# Editing a nanobody against SpoVG

The target is the bacterial septation protein SpoVG.

Target sequence: MHITEVRITLRNDQKLRAFASITLDDCFVVRGLKVIEGSDRKMFVAMPSKKKTDGTYQDIAHPINNECRTILEDAVLTAYRKEKARQHSVVGSG

Starting nanobody, numbered sequentially along the chain: QVQLVESGGGLVQAEGSLRLSCLVSGDVLGDSIAGWYRQAPGKQREFVARILTTGKIYYADSVRGRFTISKDNSKKTLYLQMGSLQPEDTAVYYCRLLYYRAYWGQGTQVTVSS

All structures and binding effects here are computed predictions, and none has been measured.

## The target's helix and first strand

Q: The starting design is the reference, the best so far. Its CDR2 residue Leu52 rests against the target's helical Thr70, Ile71 and Asp74. Briefly, what does Leu52Ser do to binding?

A: It is predicted to impair it greatly, and no reliable binding arrangement emerges. Serine probably cannot fill the space that leucine occupies against the helix.

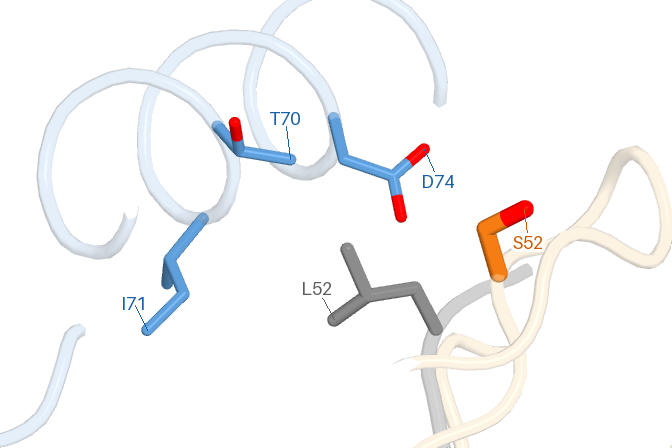
Leu52Ser beside target Thr70, Ile71 and Asp74, with the old side chain gray, the new one orange and target residues blue. The close-ups each come from a single predicted structure, whose polar contacts are dashed; the text follows the consensus of the predictions, so the two can differ.

Q: The binder's Leu98, in CDR3, lies against the target's Ile3 and Thr4. Assume Leu98Tyr is introduced. Is binding predicted to drop?

A: Yes, it is predicted to drop steeply, leaving the placement uncertain. A large, rigid ring may not fit where leucine does.

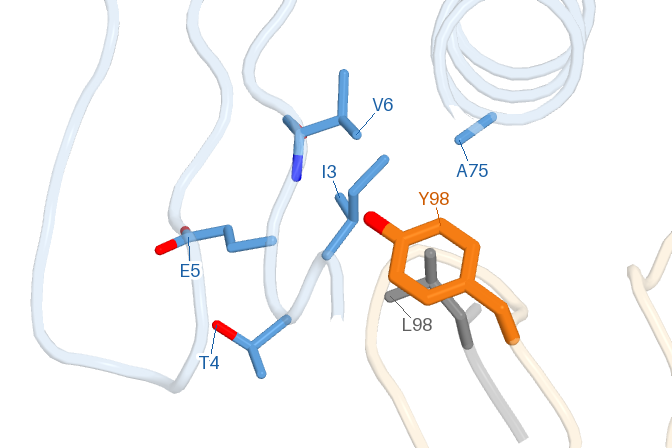
Leu98Tyr with target residues Ile3 through Val6 and Ala75.

Q: The binder's Arg96, also in CDR3, touches the target's His2 and hydrogen-bonds to its Ile3 backbone. What is Arg96Thr + Leu98Tyr likely to do to binding?

A: Likely diminish it greatly, with no dependable model of the complex. Threonine is probably too short for arginine's hydrogen bond, but Leu98Tyr alone already fares badly, so the cost of Arg96Thr is unknown.

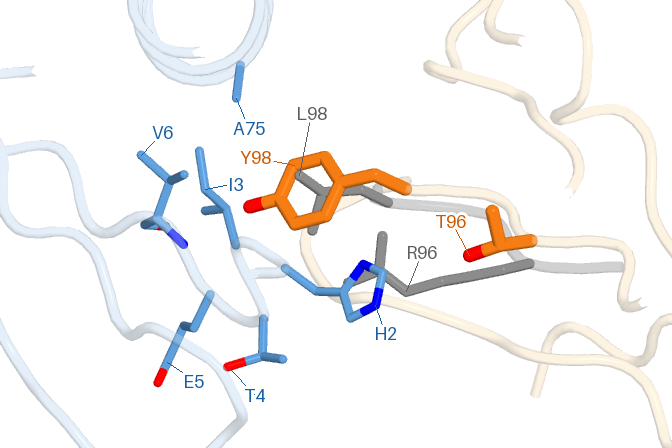
Arg96Thr + Leu98Tyr with target residues His2 through Val6 and Ala75.

Q: The binder's Asp31, in CDR1, forms a salt bridge with the target's Lys82, while its Thr54, in CDR2, only grazes the target's Asp74. Imagine a version differing from the reference only by Asp31His + Thr54Tyr. How would its affinity compare?

A: Its predicted affinity is far lower, and its position is unresolved. Histidine removes the negative charge facing Lys82, a plausible cause, though this trial cannot separate the edits.

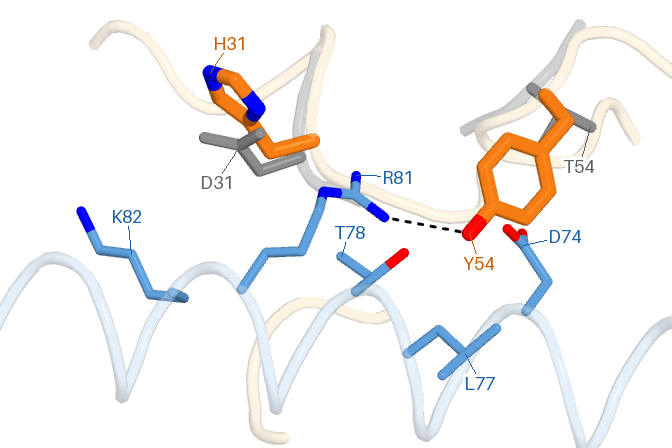
Asp31His + Thr54Tyr near target Asp74, Thr78 and Lys82.

Q: The binder's Tyr100, in CDR3, makes a backbone hydrogen bond with the target's Val6 and leans on its Ala79 and Lys82. In which direction does Tyr100Ile push binding?

A: Downward, in the prediction. Ile100 keeps the backbone bond and the Lys82 contact but loses Ala79. A branched side chain seems to cover this stretch of helix less well than a flat ring.

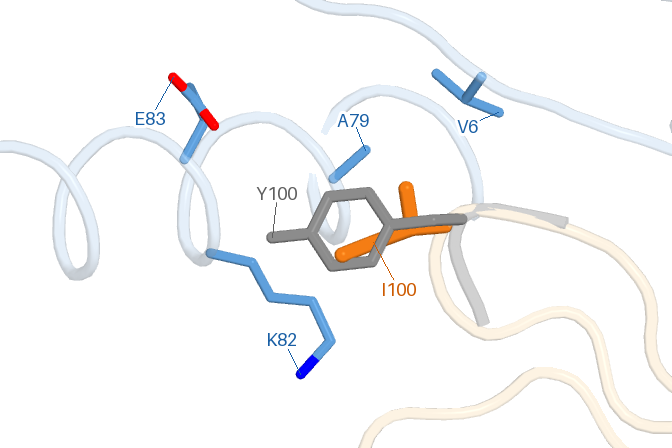
Tyr100Ile with target Val6, Ala79, Lys82 and Glu83.

Q: The binder's Thr53, in CDR2, sits against and hydrogen-bonds to the target's Asp74 and Thr78, while its Leu98 meets the target's Ile3 and Thr4. After Thr53Asn + Leu98Lys, does binding go down?

A: Yes, predicted binding goes far down, without a credible placement. Asparagine may disturb the hydrogen bonds, and lysine puts a charge beside nonpolar Ile3. Either could be responsible.

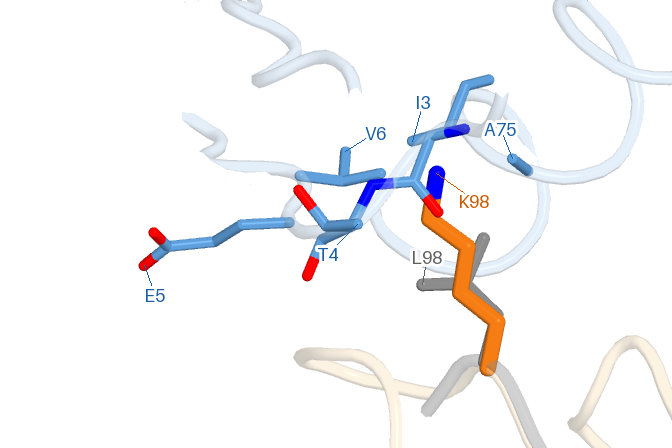
Leu98Lys, with the variant laid onto the earlier design's pose, near target Ile3, Thr4 and Ala75.

## CDR2 along the helix

Q: Briefly, what about Leu52Ala, where the binder's leucine meets the target's Thr70, Ile71 and Asp74?

A: It is predicted to impair binding severely, and the complex cannot be placed with confidence. Alanine is nonpolar yet fares badly like serine, which suggests that lost bulk matters more than added polarity.

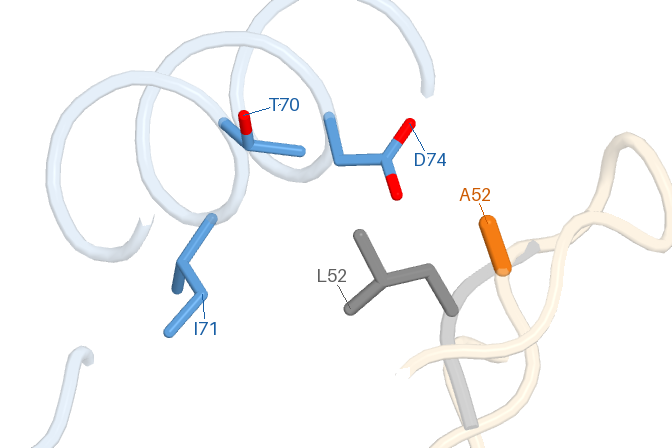
Leu52Ala with target Thr70, Ile71 and Asp74.

Q: The binder's Tyr58 rests on the target's Glu67. Assume Tyr58Ser is introduced. Is binding predicted to drop?

A: Yes, it is predicted to drop. Ser58 only brushes Glu67, so the ring probably supplies useful contact area. Elsewhere, the binder's Arg101 comes near the target's Arg7, and their like charges may add to the cost.

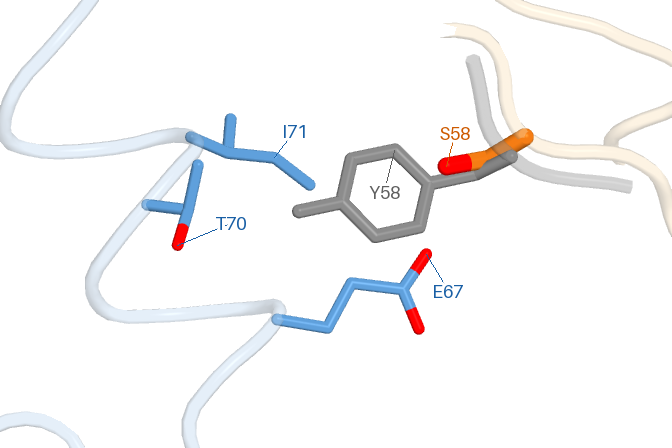
Tyr58Ser with target Glu67, Thr70 and Ile71.

## CDR3 along the strand

Q: The binder's Arg96 and Leu98 together contact the target's His2, Ile3 and Thr4. What is Arg96Ser + Leu98Gln likely to do to binding?

A: Likely diminish it sharply, with no trustworthy arrangement. Serine lacks arginine's reach and glutamine makes a nonpolar contact polar, but their separate effects are unknown.

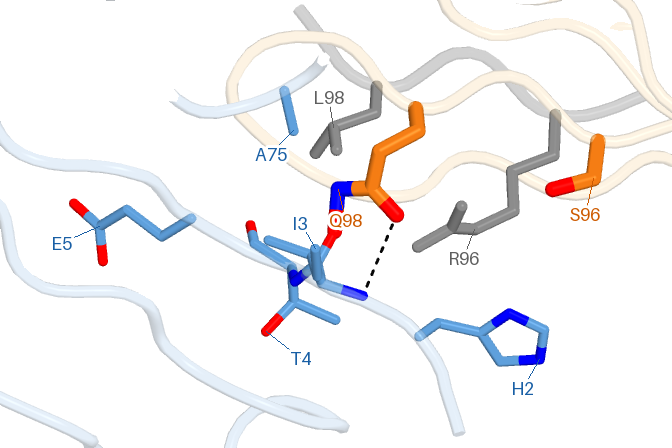
Arg96Ser + Leu98Gln with target residues His2 through Glu5 and Ala75.

Q: The binder's Ala102 touches the target's Thr4, and their backbones share a hydrogen bond. Imagine the reference with only Ala102Ile changed. How would its affinity compare?

A: Predicted affinity is much lower, and the docking is uncertain. Backbone pairing holds the chains close together, so isoleucine's bulk may force them apart.

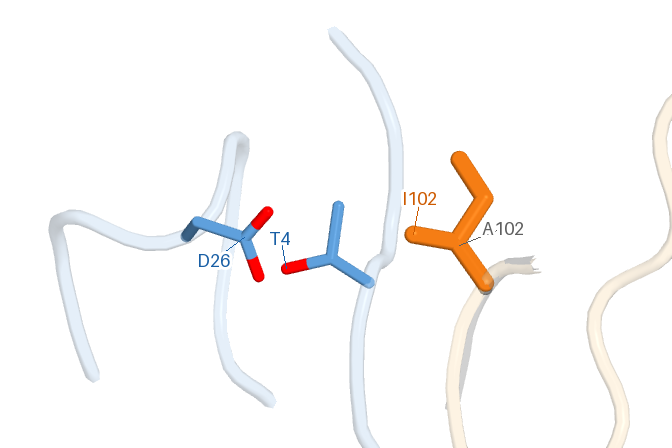
Ala102Ile with target Thr4 and Asp26.

## Both ends of the helical contact

Q: The binder's Lys56, in CDR2, just reaches the target's Thr70, while its Tyr100 meets the target's Val6, Ala79 and Lys82. In which direction does Lys56Tyr + Tyr100Thr push binding?

A: Downward, according to the prediction, with no secure placement. Losing the ring at position 100 fits the isoleucine result, although Lys56Tyr may also contribute.

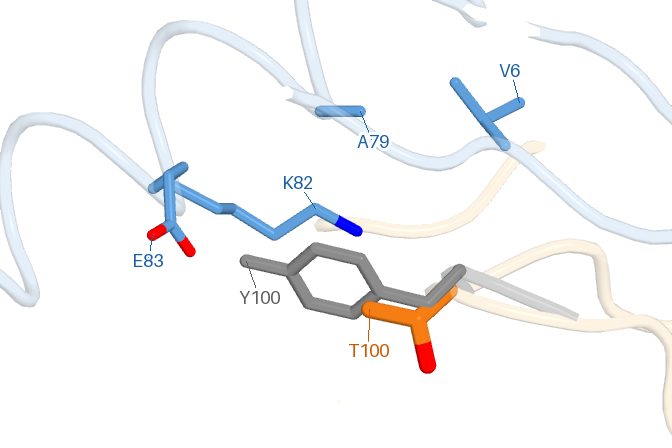
Tyr100Thr with target Val6, Ala79, Lys82 and Glu83.

Q: The binder's Thr53 hydrogen-bonds to the target's Asp74 and Thr78, and its Lys56 skims the target's Thr70. After Thr53Ser + Lys56Arg, does binding go down?

A: Yes, the predicted fall is large, and no convincing complex forms. Serine keeps the hydroxyl and arginine keeps the charge, so shape may be the issue. Threonine's methyl group could help seat it, but neither edit is tested alone.

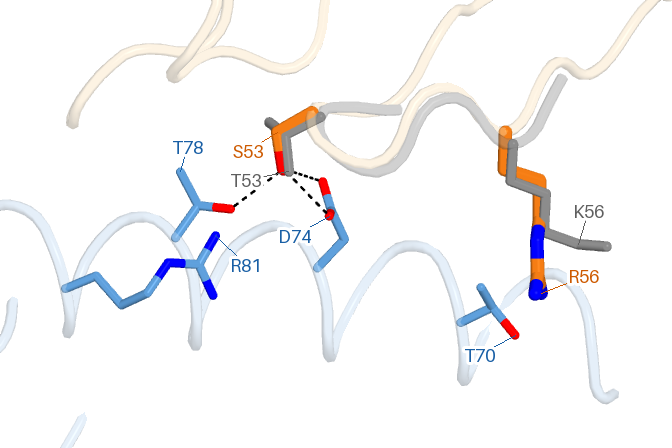
Thr53Ser + Lys56Arg with target Thr70, Asp74, Thr78 and Arg81.

Q: The ring of the binder's Tyr100 lies against the target's Ala79 and Lys82. Briefly, how does Tyr100Phe affect binding?

A: It is predicted to improve it, and this design becomes the reference. Phe100 keeps those contacts and the backbone bond to the target's Val6, and also touches its Glu83. The ring appears to be the useful part, perhaps settling better without the hydroxyl.

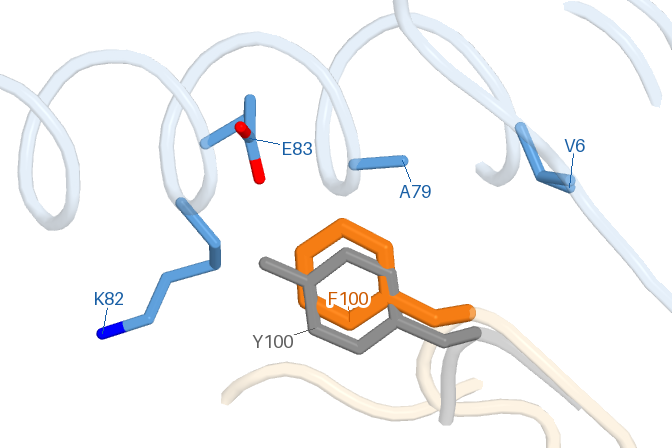
Tyr100Phe with target Val6, Ala79, Lys82 and Glu83.

Q: Assume Leu52Val is introduced into this reference, replacing the binder's leucine against the target's Thr70, Ile71 and Asp74. Is binding predicted to drop?

A: Yes, a large drop is predicted, with no reliable fit. Valine is hydrophobic but shorter, and it branches nearer the backbone. Together with serine and alanine, it suggests that this site needs leucine's reach.

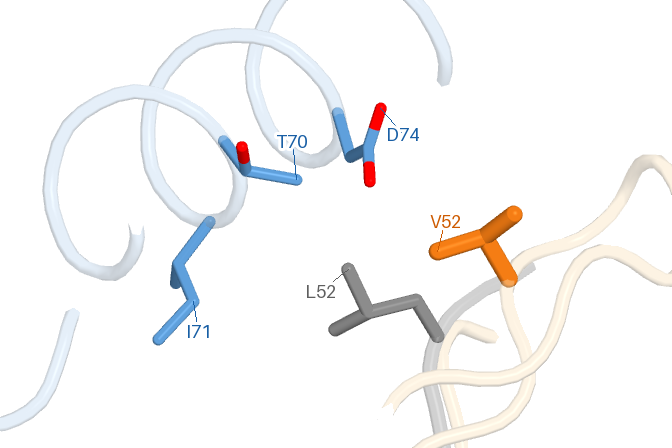
Leu52Val with target Thr70, Ile71 and Asp74.

## Charged residues around the interface

Q: The binder's Thr54 grazes the target's Asp74. In the current reference, the binder's Arg101 forms a salt bridge with the target's Glu5 but also sits near its positively charged Arg7. What is Thr54Tyr + Arg101Lys likely to do to binding?

A: Likely enhance it, and both edits join the reference. Tyr54 now lies against Asp74. Lys101 still touches Glu5, with neither the salt bridge nor the close approach to Arg7, and the binder's Leu52 loses contact with the target's Ile71. Added packing or reduced repulsion could explain the gain, but neither edit is isolated. Since Tyr54 is tolerated here, Asp31His becomes the likelier cause of the earlier loss with Asp31His + Thr54Tyr.

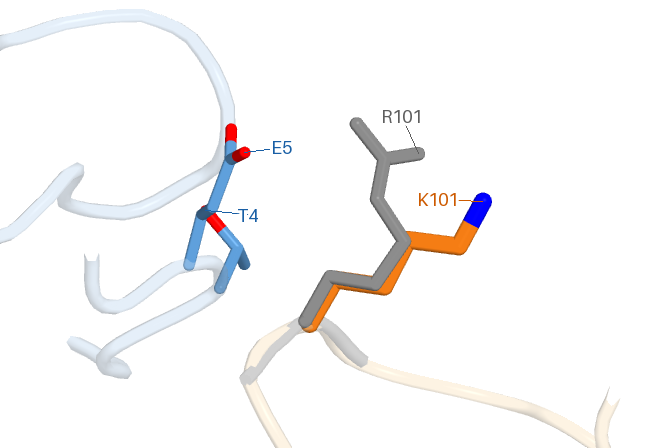
Arg101Lys with target Thr4 and Glu5.

Q: The binder's Asp31 still forms its salt bridge with the target's Lys82. Imagine a version differing from the reference only by Asp31Glu. How would its affinity compare?

A: Its predicted affinity is lower. Glu31 touches Lys82 but loses the salt bridge, and a contact gained between the binder's Tyr99 and Lys82 does not compensate. The longer side chain probably misplaces the charge.

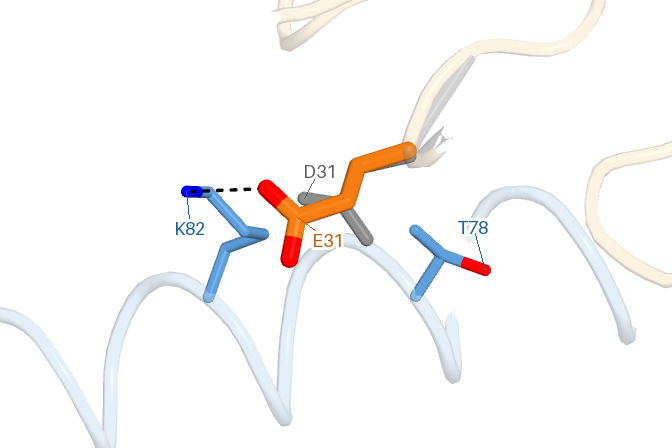
Asp31Glu with target Thr78 and Lys82.

## The overall design and what SpoVG favors

The best design carries Thr54Tyr + Tyr100Phe + Arg101Lys. It is predicted to bind far better than the start, with moderate confidence in the modelled interface.

Final sequence: QVQLVESGGGLVQAEGSLRLSCLVSGDVLGDSIAGWYRQAPGKQREFVARILTYGKIYYADSVRGRFTISKDNSKKTLYLQMGSLQPEDTAVYYCRLLYFKAYWGQGTQVTVSS

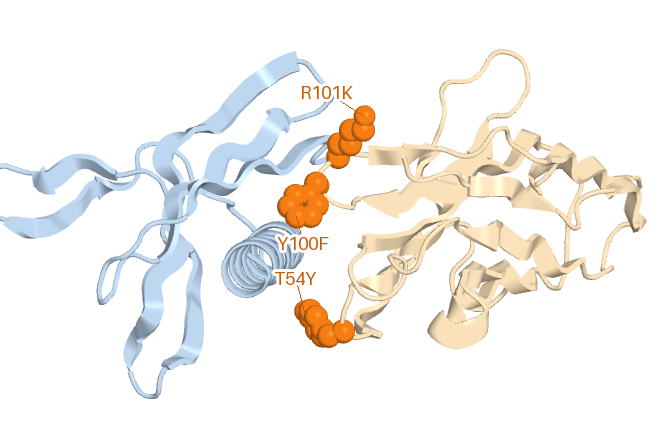
The whole final complex, with the target pale blue, the binder pale orange and side chains that differ from the start as orange spheres.

Along the target's helix, the predictions favor leucine at binder position 52 against Thr70 and Asp74, tyrosine at 58 against Glu67, and aspartate at 31 for the salt bridge to Lys82. Binder position 100 favors an aromatic ring over Ala79 and Lys82, with phenylalanine the best tried. Keeping the binder's hydrogen-bonding Thr53 looks prudent, although it is only changed alongside other edits.

Along the target's first strand, they favor backbone pairing from binder positions 100 and 102 to Val6 and Thr4, with a small alanine at 102 and leucine at 98 beside Ile3. Support for the binder's Arg96, which bonds to the target's Ile3 backbone, is less direct, and its Tyr54 and Lys101 are supported only as a pair. The binder's Ile33, Tyr37 and Arg50 also contact the target but are untested.

The predictions argue against shrinking binder positions 52 or 58, adding bulk at 98 or 102, removing the ring at 100, and lengthening the acid at 31.